Q: A tyrosine in a loop of the target, flanked by an aspartate and a proline, sits against this antibody Fv. The target is a DUF4258 domain-containing protein from Negativicutes.

Its sequence is: MYWTEHVGKRLIKRSISPDEVIQVLLHGQIIEHYEDDYPFPSCLSFSMIGTRPLHVVCSIGNGQLFIITAYEPDPTEWDTTFTKRRKEGGLS

The starting Fv is: VH: EVQLVESGGGLVQPKGSLKLSCAASGFTFSDFNMNWVRQAPGKGLEWVARILKKPQDYVTYYADSVKDRFTISRDDSQSMLYLQMNNLKTEDTAMYYCVRANDQYWGQGTSVTVSS VL: DIQMTQSPASLSASVGETVTITCRASGNIHKNLAWFQQKQGKSPQLLVYNADKLADGVPSRFSGSGSGTQYSLKINSLQPEDFGSYYCQHVDYSSSTFGGGTKLEIK

Backbone model:
Amino acid sequence: MYWTEHVGKRLIKRSISPDEVIQVLLHGQIIEHYEDDYPFPSCLSFSMIGTRPLHVVCSIGNGQLFIITAYEPDPTEWDTTFTKRRKEGGLS
Amino acid sequence: EVQLVESGGGLVQPKGSLKLSCAASGFTFSDFNMNWVRQAPGKGLEWVARILKKPQDYVTYYADSVKDRFTISRDDSQSMLYLQMNNLKTEDTAMYYCVRANDQYWGQGTSVTVSS
Amino acid sequence: DIQMTQSPASLSASVGETVTITCRASGNIHKNLAWFQQKQGKSPQLLVYNADKLADGVPSRFSGSGSGTQYSLKINSLQPEDFGSYYCQHVDYSSSTFGGGTKLEIK
């Protein structure tokens, strides 16, 4: 499991620990697939960690699991389940 | 037709700064990760930086040779890619290419010369 | 980071000959390797991706092969338009690495 120094700084700023990322990957559900992502396919995983919703974006390539990012989902972009995107075009 | 058009190159002194731009057209810019690649005169290709699309949190990656000096950015509303280059060195002299992810589409390049 | 060693650095050949260019990676790259052609004064163009898949519009006289750490580009029956420079490229999620290049010149 790899991430860059840049991603690590983002996780610290967002108060997201490596253990929380691991919990989302082990026990969460995949809610989106990005099969055509370059250089490798990626996916978005979701789990509640206590009362906190977390999203983790990851990819598998070159025999390694790569963590792209993690964040708390923005309620203006995600529904109340944190699993479906809101349709901005239909509301605007 | 996919087009990538770089601009902003020129002559600059060492330790100076320069900002490159790349105007994208003919595709949905926000759907793609983007790269800068450079080529020193008479030399090979060198990857410089990558910026991911919004669903991947606009994460950036840099070659070691430019880390902490260069900043890649994008403006999806204007379909623009940028490269802010600070503390320039003579070794940064190159043609700079804007490259869409999957590396099939390259711009024509913009020339940067770092010389006292 | 994976380092790419490309050979030969330069190559002279005649029209109609067959040539092979090689890239060696410092570790297993799982066929995540592309080949590019660059003609004098032009931007690079993709020839092969995923080690052995021909990009759209590329003549069938070009072929790629390899696995693990060893990869090759073969050009059968060279044509005048094939002279120029060739680069291999490995892509990882957080980086990209080009080989040093091969200049293919007419003999």
């Amino acid at each position: 499991m790899y991430w860059t120094e840049h991603v690590g700084k983002r996780l610290i700023k967002r108060s997201i620990s490596p253990d929380e990322v691991i919990q989302v990957l082990l026990h969460g559900q995949i809610i989106e697939h990005y099969e055509d992502d370059y250089p490798f396919p990626s996916c978005l995983s979701f789990s509640m960690i206590g009362t906190r919703p977390l999203h983790v974006v990851c990819s598998i390539g070159n025999g390694q699991l790569f963590i792209i990012t993690a964040y708390e989902p923005d309620p203006t972009e995600w529904d109340t389940t944190f699993t479906k995107r809101r349709k901005e075009g239909g509301l605007s | 037709e996919v087009q990538l058009v770089e601009s902003g190159g020129g002559l600059v002194q060492p330790k100076g700064s320069l900002k490159l731009s790349c105007a994208a057209s003919g595709f949905t810019f926000s759907d793609f990760n983007m790269n800068w690649v450079r080529q020193a005169p008479g030399k090979g290709l060198e990857w410089v930086a990558r910026i991911l699309k919004k669903p991947q949190d606009y994460v950036t990656y840099y070659a070691d040779s430019v880390k902490d000096r260069f900043t890649i950015s994008r403006d999806d509303s204007q379909s623009m890619l940028y490269l802010q280059m600070n503390n320039l060195k003579t070794e940064d002299t190159a043609m700079y290419y804007c490259v869409r992810a999957n590396d099939q589409y390259w711009g024509q390049g913009t020339s940067v010369t770092v010389s006292s | 980071d994976i380092q790419m060693t490309q050979s030969p650095a330069s190559l002279s050949a005649s029209v109609g000959e067959t040539v092979t260019i090689t890239c060696r990676a410092s570790g297993n790259i799982h066929k995540n390797l592309a080949w590019f052609q660059q003609k004098q004064g032009k931007s690079p163009q993709l020839l092969v991706y995923n080690a052995d898949k021909l990009a759209d519009g590329v003549p069938s006289r070009f072929s790629g092969s390899g696995s693990g750490t060893q990869y090759s580009l073969k050009i059968n029956s060279l044509q005048p338009e094939d002279f120029g420079s060739y680069y291999c490229q490995h892509v990882d999620y957080s980086s990209s690495t080009f080989g040093g290049g091969t200049k293919l010149e007419i003999k």

How should I read the edits?

A: All structures and outcomes here are computational predictions about the interface, not measurements. HC and LC mark the binder's heavy and light chains, each numbered sequentially, and unmarked residues are the target's. That tyrosine, Y38, touches CDR-H3 and CDR-L3, while CDR-H2 reaches D37, R10 and R14. Each step is compared with the current lead, initially the starting design.

Q: Does HC D57E/LC Y93L make this binder stickier to the target?

A: Yes, it is predicted to be stickier and becomes the current lead. In CDR-H2, the longer glutamate keeps the R14 salt bridge and T69 hydrogen bond, lets go of R10 here, and reaches Y71. In CDR-L3, leucine stays against the hydrophobic F40, F66 and I68 but leaves P39 and S59. HC Y61 and LC S94 also lose F66. Either edit could account for the gain.

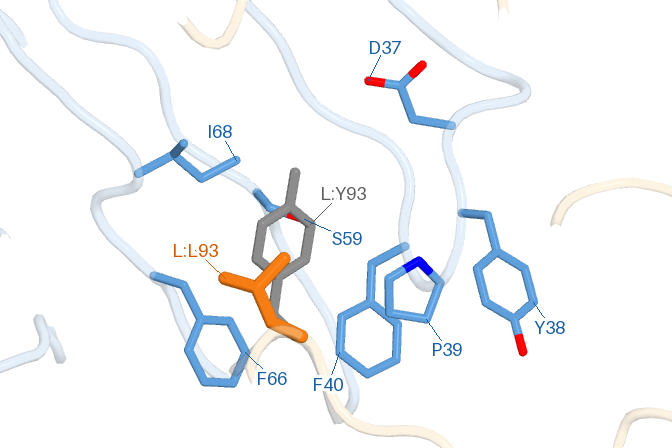
LC Y93L near F40, F66 and I68, with the old side chain gray, the new one orange and target residues blue. Each close-up shows one of several predicted models, with close polar atoms joined by dashes; the text counts only contacts that most of the models share.

Q: Is HC Q56T expected to be affinity-enhancing or affinity-reducing?

A: Expected to be reducing. This CDR-H2 glutamine hydrogen-bonds to D37 and S42 and rests against I68, whereas threonine touches only V57. It is probably too short to reach those polar partners.

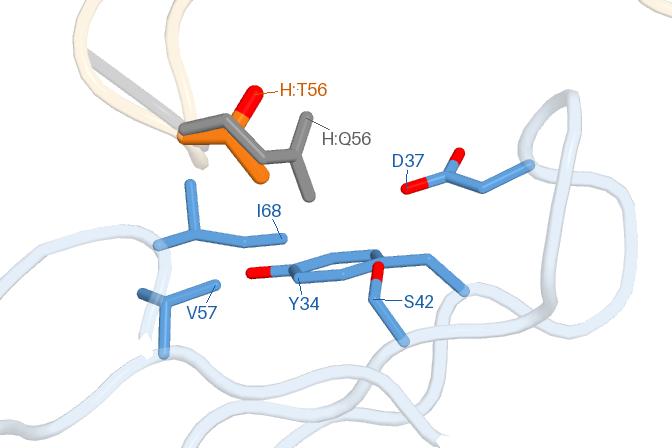
HC Q56T with Y34, D37, S42, V57 and I68.

Q: Is HC N33K/LC V91L likely to strengthen binding?

A: No, the prediction is that it weakens it. Lysine in CDR-H1 keeps asparagine's hydrogen bond to the Y38 backbone and adds contact with D37, without a salt bridge. Leucine in CDR-L3 meets Y38 and P39, as valine does. These contacts don't explain the drop.

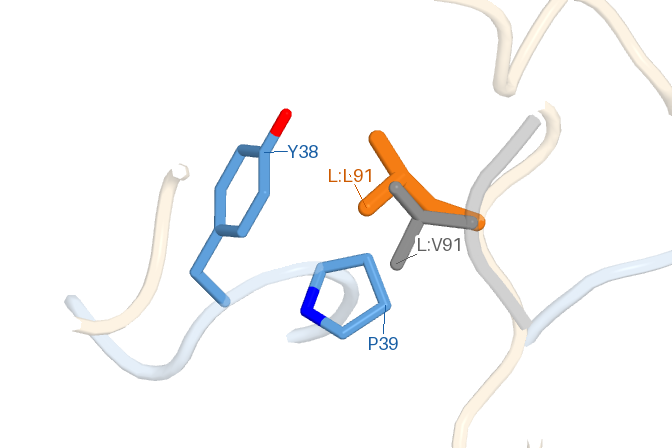
LC V91L beside Y38 and P39.

Q: Does HC E57D/N102M make the binder stickier?

A: No, it is modelled as less sticky. Aspartate recovers R10 and gives up Y71, and HC K54 gains a salt bridge to E77. Methionine in CDR-H3 lies against Y38, like the asparagine it replaces. Extra salt bridges don't guarantee a better prediction, though the cost could come from either edit.

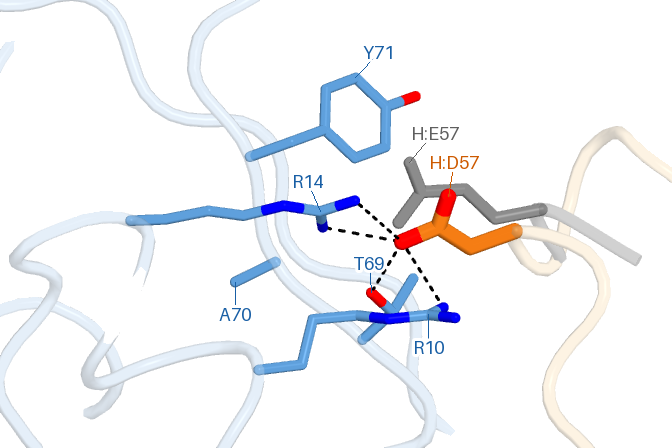
HC E57D with R10, R14, T69 and Y71.

Q: Is HC K54T/N102F expected to enhance or reduce affinity?

A: Expected to reduce it sharply. Neither lysine nor threonine at HC 54 holds a steady contact. Phenylalanine at HC 102 sits against D36 instead of Y38, which HC Q104 now touches. HC E57 loses Y71 and, along with HC V59, picks up H6. Such scattered changes suggest that the Fv sits differently.

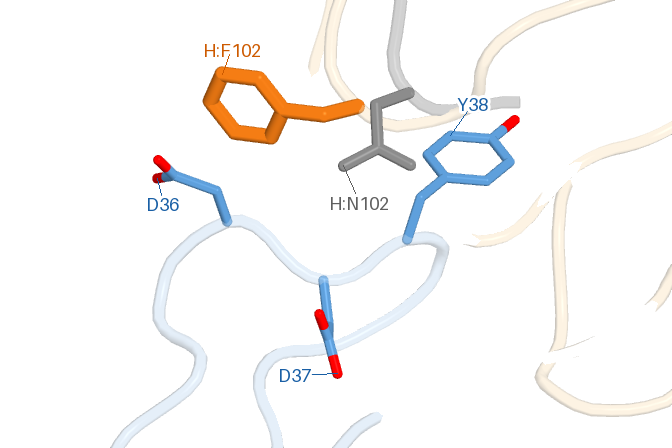
HC N102F near D36, D37 and Y38.

Q: Is HC N102F alone likely to strengthen binding?

A: No, it probably weakens it, though by less than the pair. Here the ring stays against Y38, so the contacts offer no clear cause. With methionine also in a losing design, this spot may prefer a small polar residue. The comparison suggests that HC K54T adds to the earlier loss.

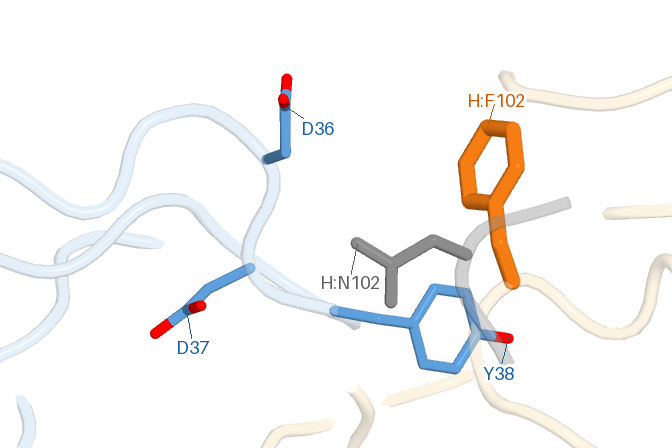
HC N102F on its own, with D36, D37 and Y38.

Q: Does HC S30L/K53V make the binder stickier?

A: No, it is predicted to be far less sticky. HC 30, in CDR-H1, has no steady contact before or after. Valine at HC 53, in CDR-H2, cannot replace lysine's salt bridge to D37, and LC N32 also loses F40. The missing charge pair is the likeliest cause, although that edit isn't isolated.

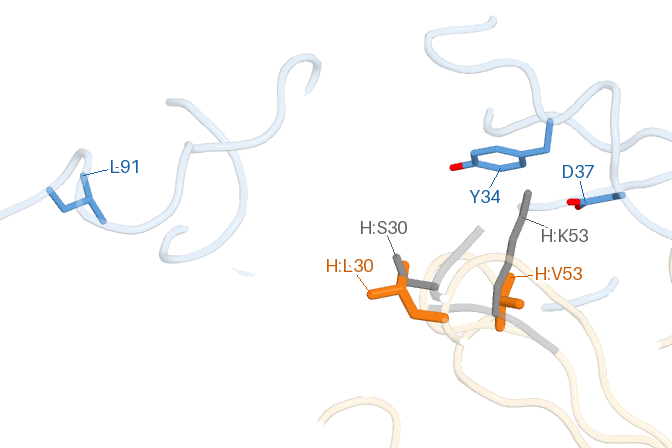
HC K53V and HC S30L with the target's Y34, D37 and L91.

Q: Is HC Q56H expected to be affinity-enhancing or affinity-reducing?

A: Expected to be enhancing, so this becomes the current lead. Histidine keeps glutamine's hydrogen bonds to D37 and S42 and its contact with I68, while adding Y34 and V57. Its flat, polar ring seems to satisfy the polar partners while covering more of the surrounding strands.

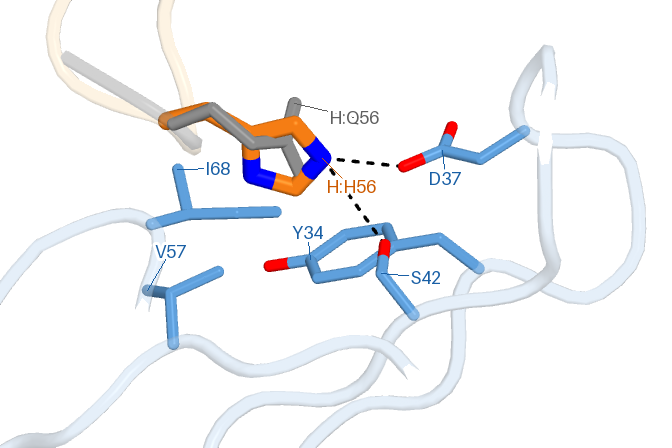
HC Q56H among Y34, D37, S42, V57 and I68.

Q: Is HC H56Y/A101N likely to strengthen binding?

A: No, it is predicted to weaken it greatly. Tyrosine keeps histidine's partners and also presses against D37. Asparagine in CDR-H3 keeps alanine's contact with Y38 and hydrogen-bonds to its backbone, while HC N33 loses its own bond to that backbone. HC K53 also loses contact with Y34, and LC N32 its hydrogen bond to N62. The larger ring may crowd the site, or the asparagines may compete.

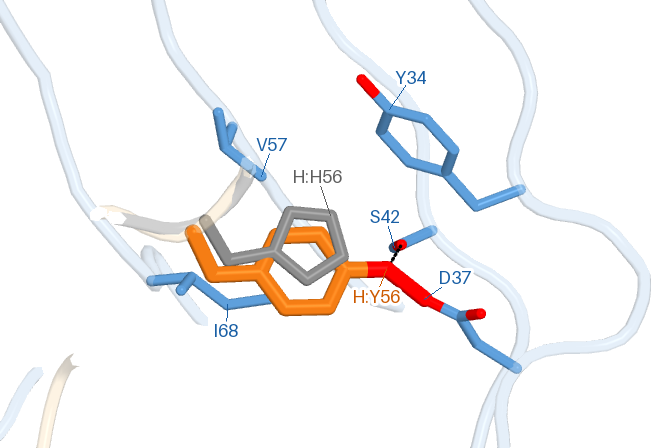
HC H56Y with Y34, D37, S42, V57 and I68.

Q: Does HC N33F/A101L make the binder stickier?

A: Yes, it is computed to be stickier and takes over as the current lead. Phenylalanine trades the hydrogen bond to the Y38 backbone for contact with D37, and leucine offers Y38 a larger nonpolar surface than alanine does. LC H30 and LC V91 lose hydrogen bonds to N62, and LC N32 loses touch with it. Better burial of the D37–Y38 loop may outweigh those losses, but the credit can't be divided between the edits.

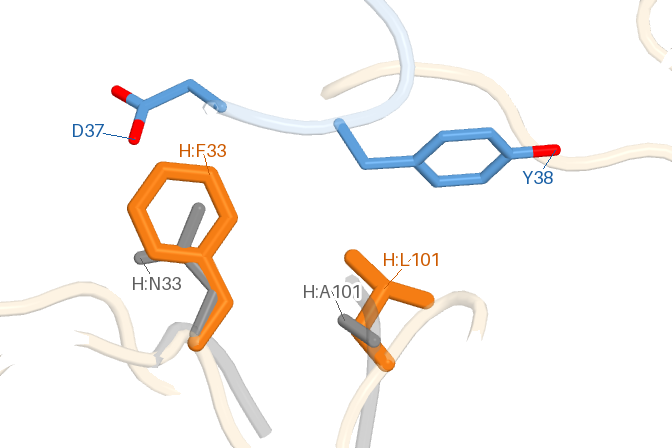
HC N33F and HC A101L beside D37 and Y38.

Q: Is LC N32D/L93I expected to enhance or reduce affinity?

A: Expected to do neither, so the current lead stays. Aspartate in CDR-L1 keeps F40 and adds a hydrogen bond to N62. Leucine at LC 93 touches F66 and I68 in the current lead; isoleucine keeps F66, reaches P39, F40 and S59, and leaves I68 to HC L52. This broad patch seems to accept either shape, unless the edits offset each other.

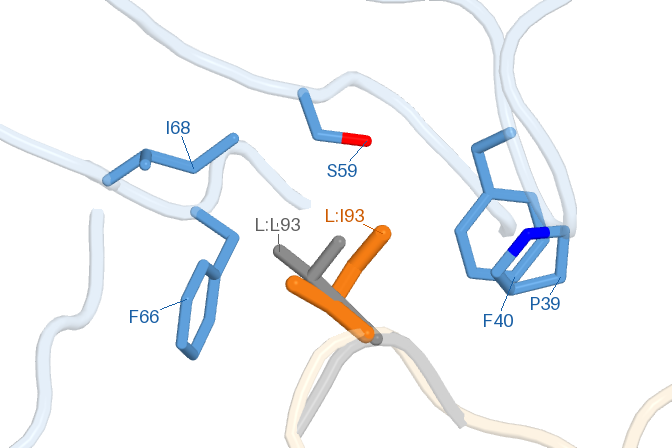
LC L93I with P39, F40, S59, F66 and I68.

Q: Is HC E57W likely to strengthen binding?

A: No, it probably weakens it. In the current lead, glutamate forms salt bridges with both R10 and R14 and hydrogen-bonds to T69. Tryptophan lies against R14, T69 and Y71 but makes none of those bonds. Bulk appears to be a poor substitute for negative charge beside these helix arginines.

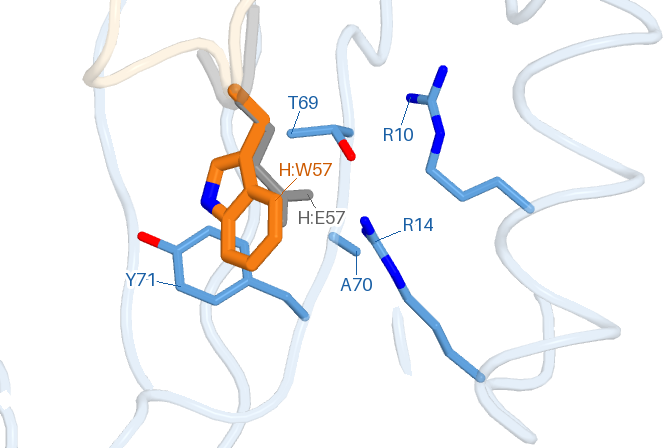
HC E57W near R10, R14, T69 and Y71.

Q: Does HC F33K/LC N50Y make the binder stickier?

A: No, it is predicted to be less sticky. Lysine keeps the D37 contact and restores the hydrogen bond to the Y38 backbone. In CDR-L2, where asparagine has no steady partner, tyrosine reaches Y38 and hydrogen-bonds to the P39 backbone. These gains don't explain the loss. Lysine at HC 33 again appears in a losing pair, perhaps because its charge is costly to bury.

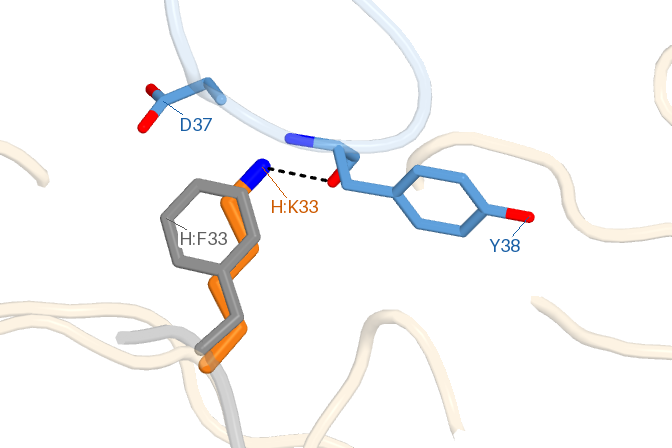
HC F33K beside D37 and Y38.

Q: Is HC P55N/LC N32R expected to be affinity-enhancing or affinity-reducing?

A: Expected to be reducing. Asparagine keeps proline's contact with Y34 and adds a hydrogen bond to R85, while arginine at LC 32 still touches F40. The contacts show no obvious penalty. Proline may usefully stiffen CDR-H2, or arginine may be ill suited beside F40.

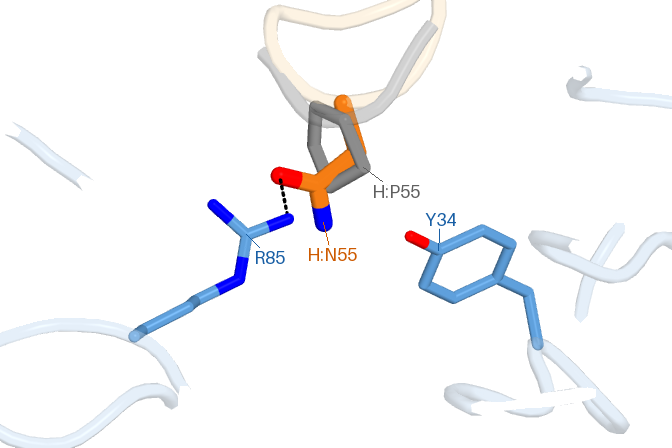
HC P55N with Y34 and R85.

Q: Is LC S94D likely to strengthen binding?

A: No, it is probably neutral, and the edit isn't kept. This CDR-L3 serine only grazes T4 and F66, while aspartate hydrogen-bonds to Y2. Such a bond, apparently at the rim, may gain little over bonding to water.

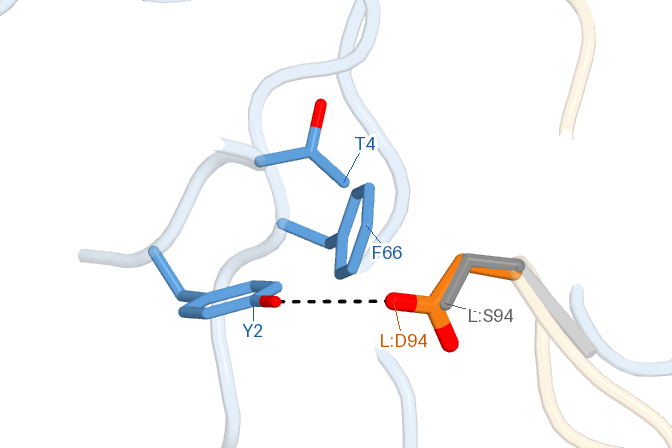
LC S94D near Y2, T4 and F66.

Q: Which design comes out best overall?

A: The one carrying HC N33F/Q56H/D57E/A101L and LC Y93L. It is predicted to bind far better than the start, with a confidently modelled interface.

Its sequence is: VH: EVQLVESGGGLVQPKGSLKLSCAASGFTFSDFFMNWVRQAPGKGLEWVARILKKPHEYVTYYADSVKDRFTISRDDSQSMLYLQMNNLKTEDTAMYYCVRLNDQYWGQGTSVTVSS VL: DIQMTQSPASLSASVGETVTITCRASGNIHKNLAWFQQKQGKSPQLLVYNADKLADGVPSRFSGSGSGTQYSLKINSLQPEDFGSYYCQHVDLSSSTFGGGTKLEIK

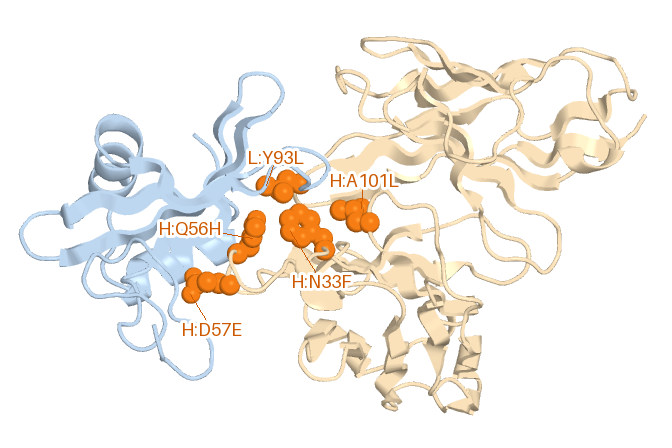
The whole final complex, with the target pale blue, the binder pale orange and side chains that differ from the start as orange spheres.

Q: What does this target want from a binder?

A: The predictions favor a CDR-H2 that matches the target's charges: lysine at HC 53 for D37, and an acid at HC 57 for R10 and R14, with glutamate also reaching Y71. At HC 56 they favor histidine, which bonds to D37 and S42 while covering Y34, V57 and I68. That is the one gain isolated to a single edit.

Around D37 and Y38, they favor the nonpolar pairing of HC F33 and HC L101, with asparagine kept at HC 102. The F66 and I68 patch suits leucine, or perhaps isoleucine, at LC 93.

They argue against threonine at HC 56, tryptophan at HC 57 and phenylalanine at HC 102. On evidence from paired edits only, they also disfavor losing HC K53, lysine at HC 33 and tyrosine at HC 56. Added hydrogen bonds to N62, R85 or Y2 come with no predicted gain.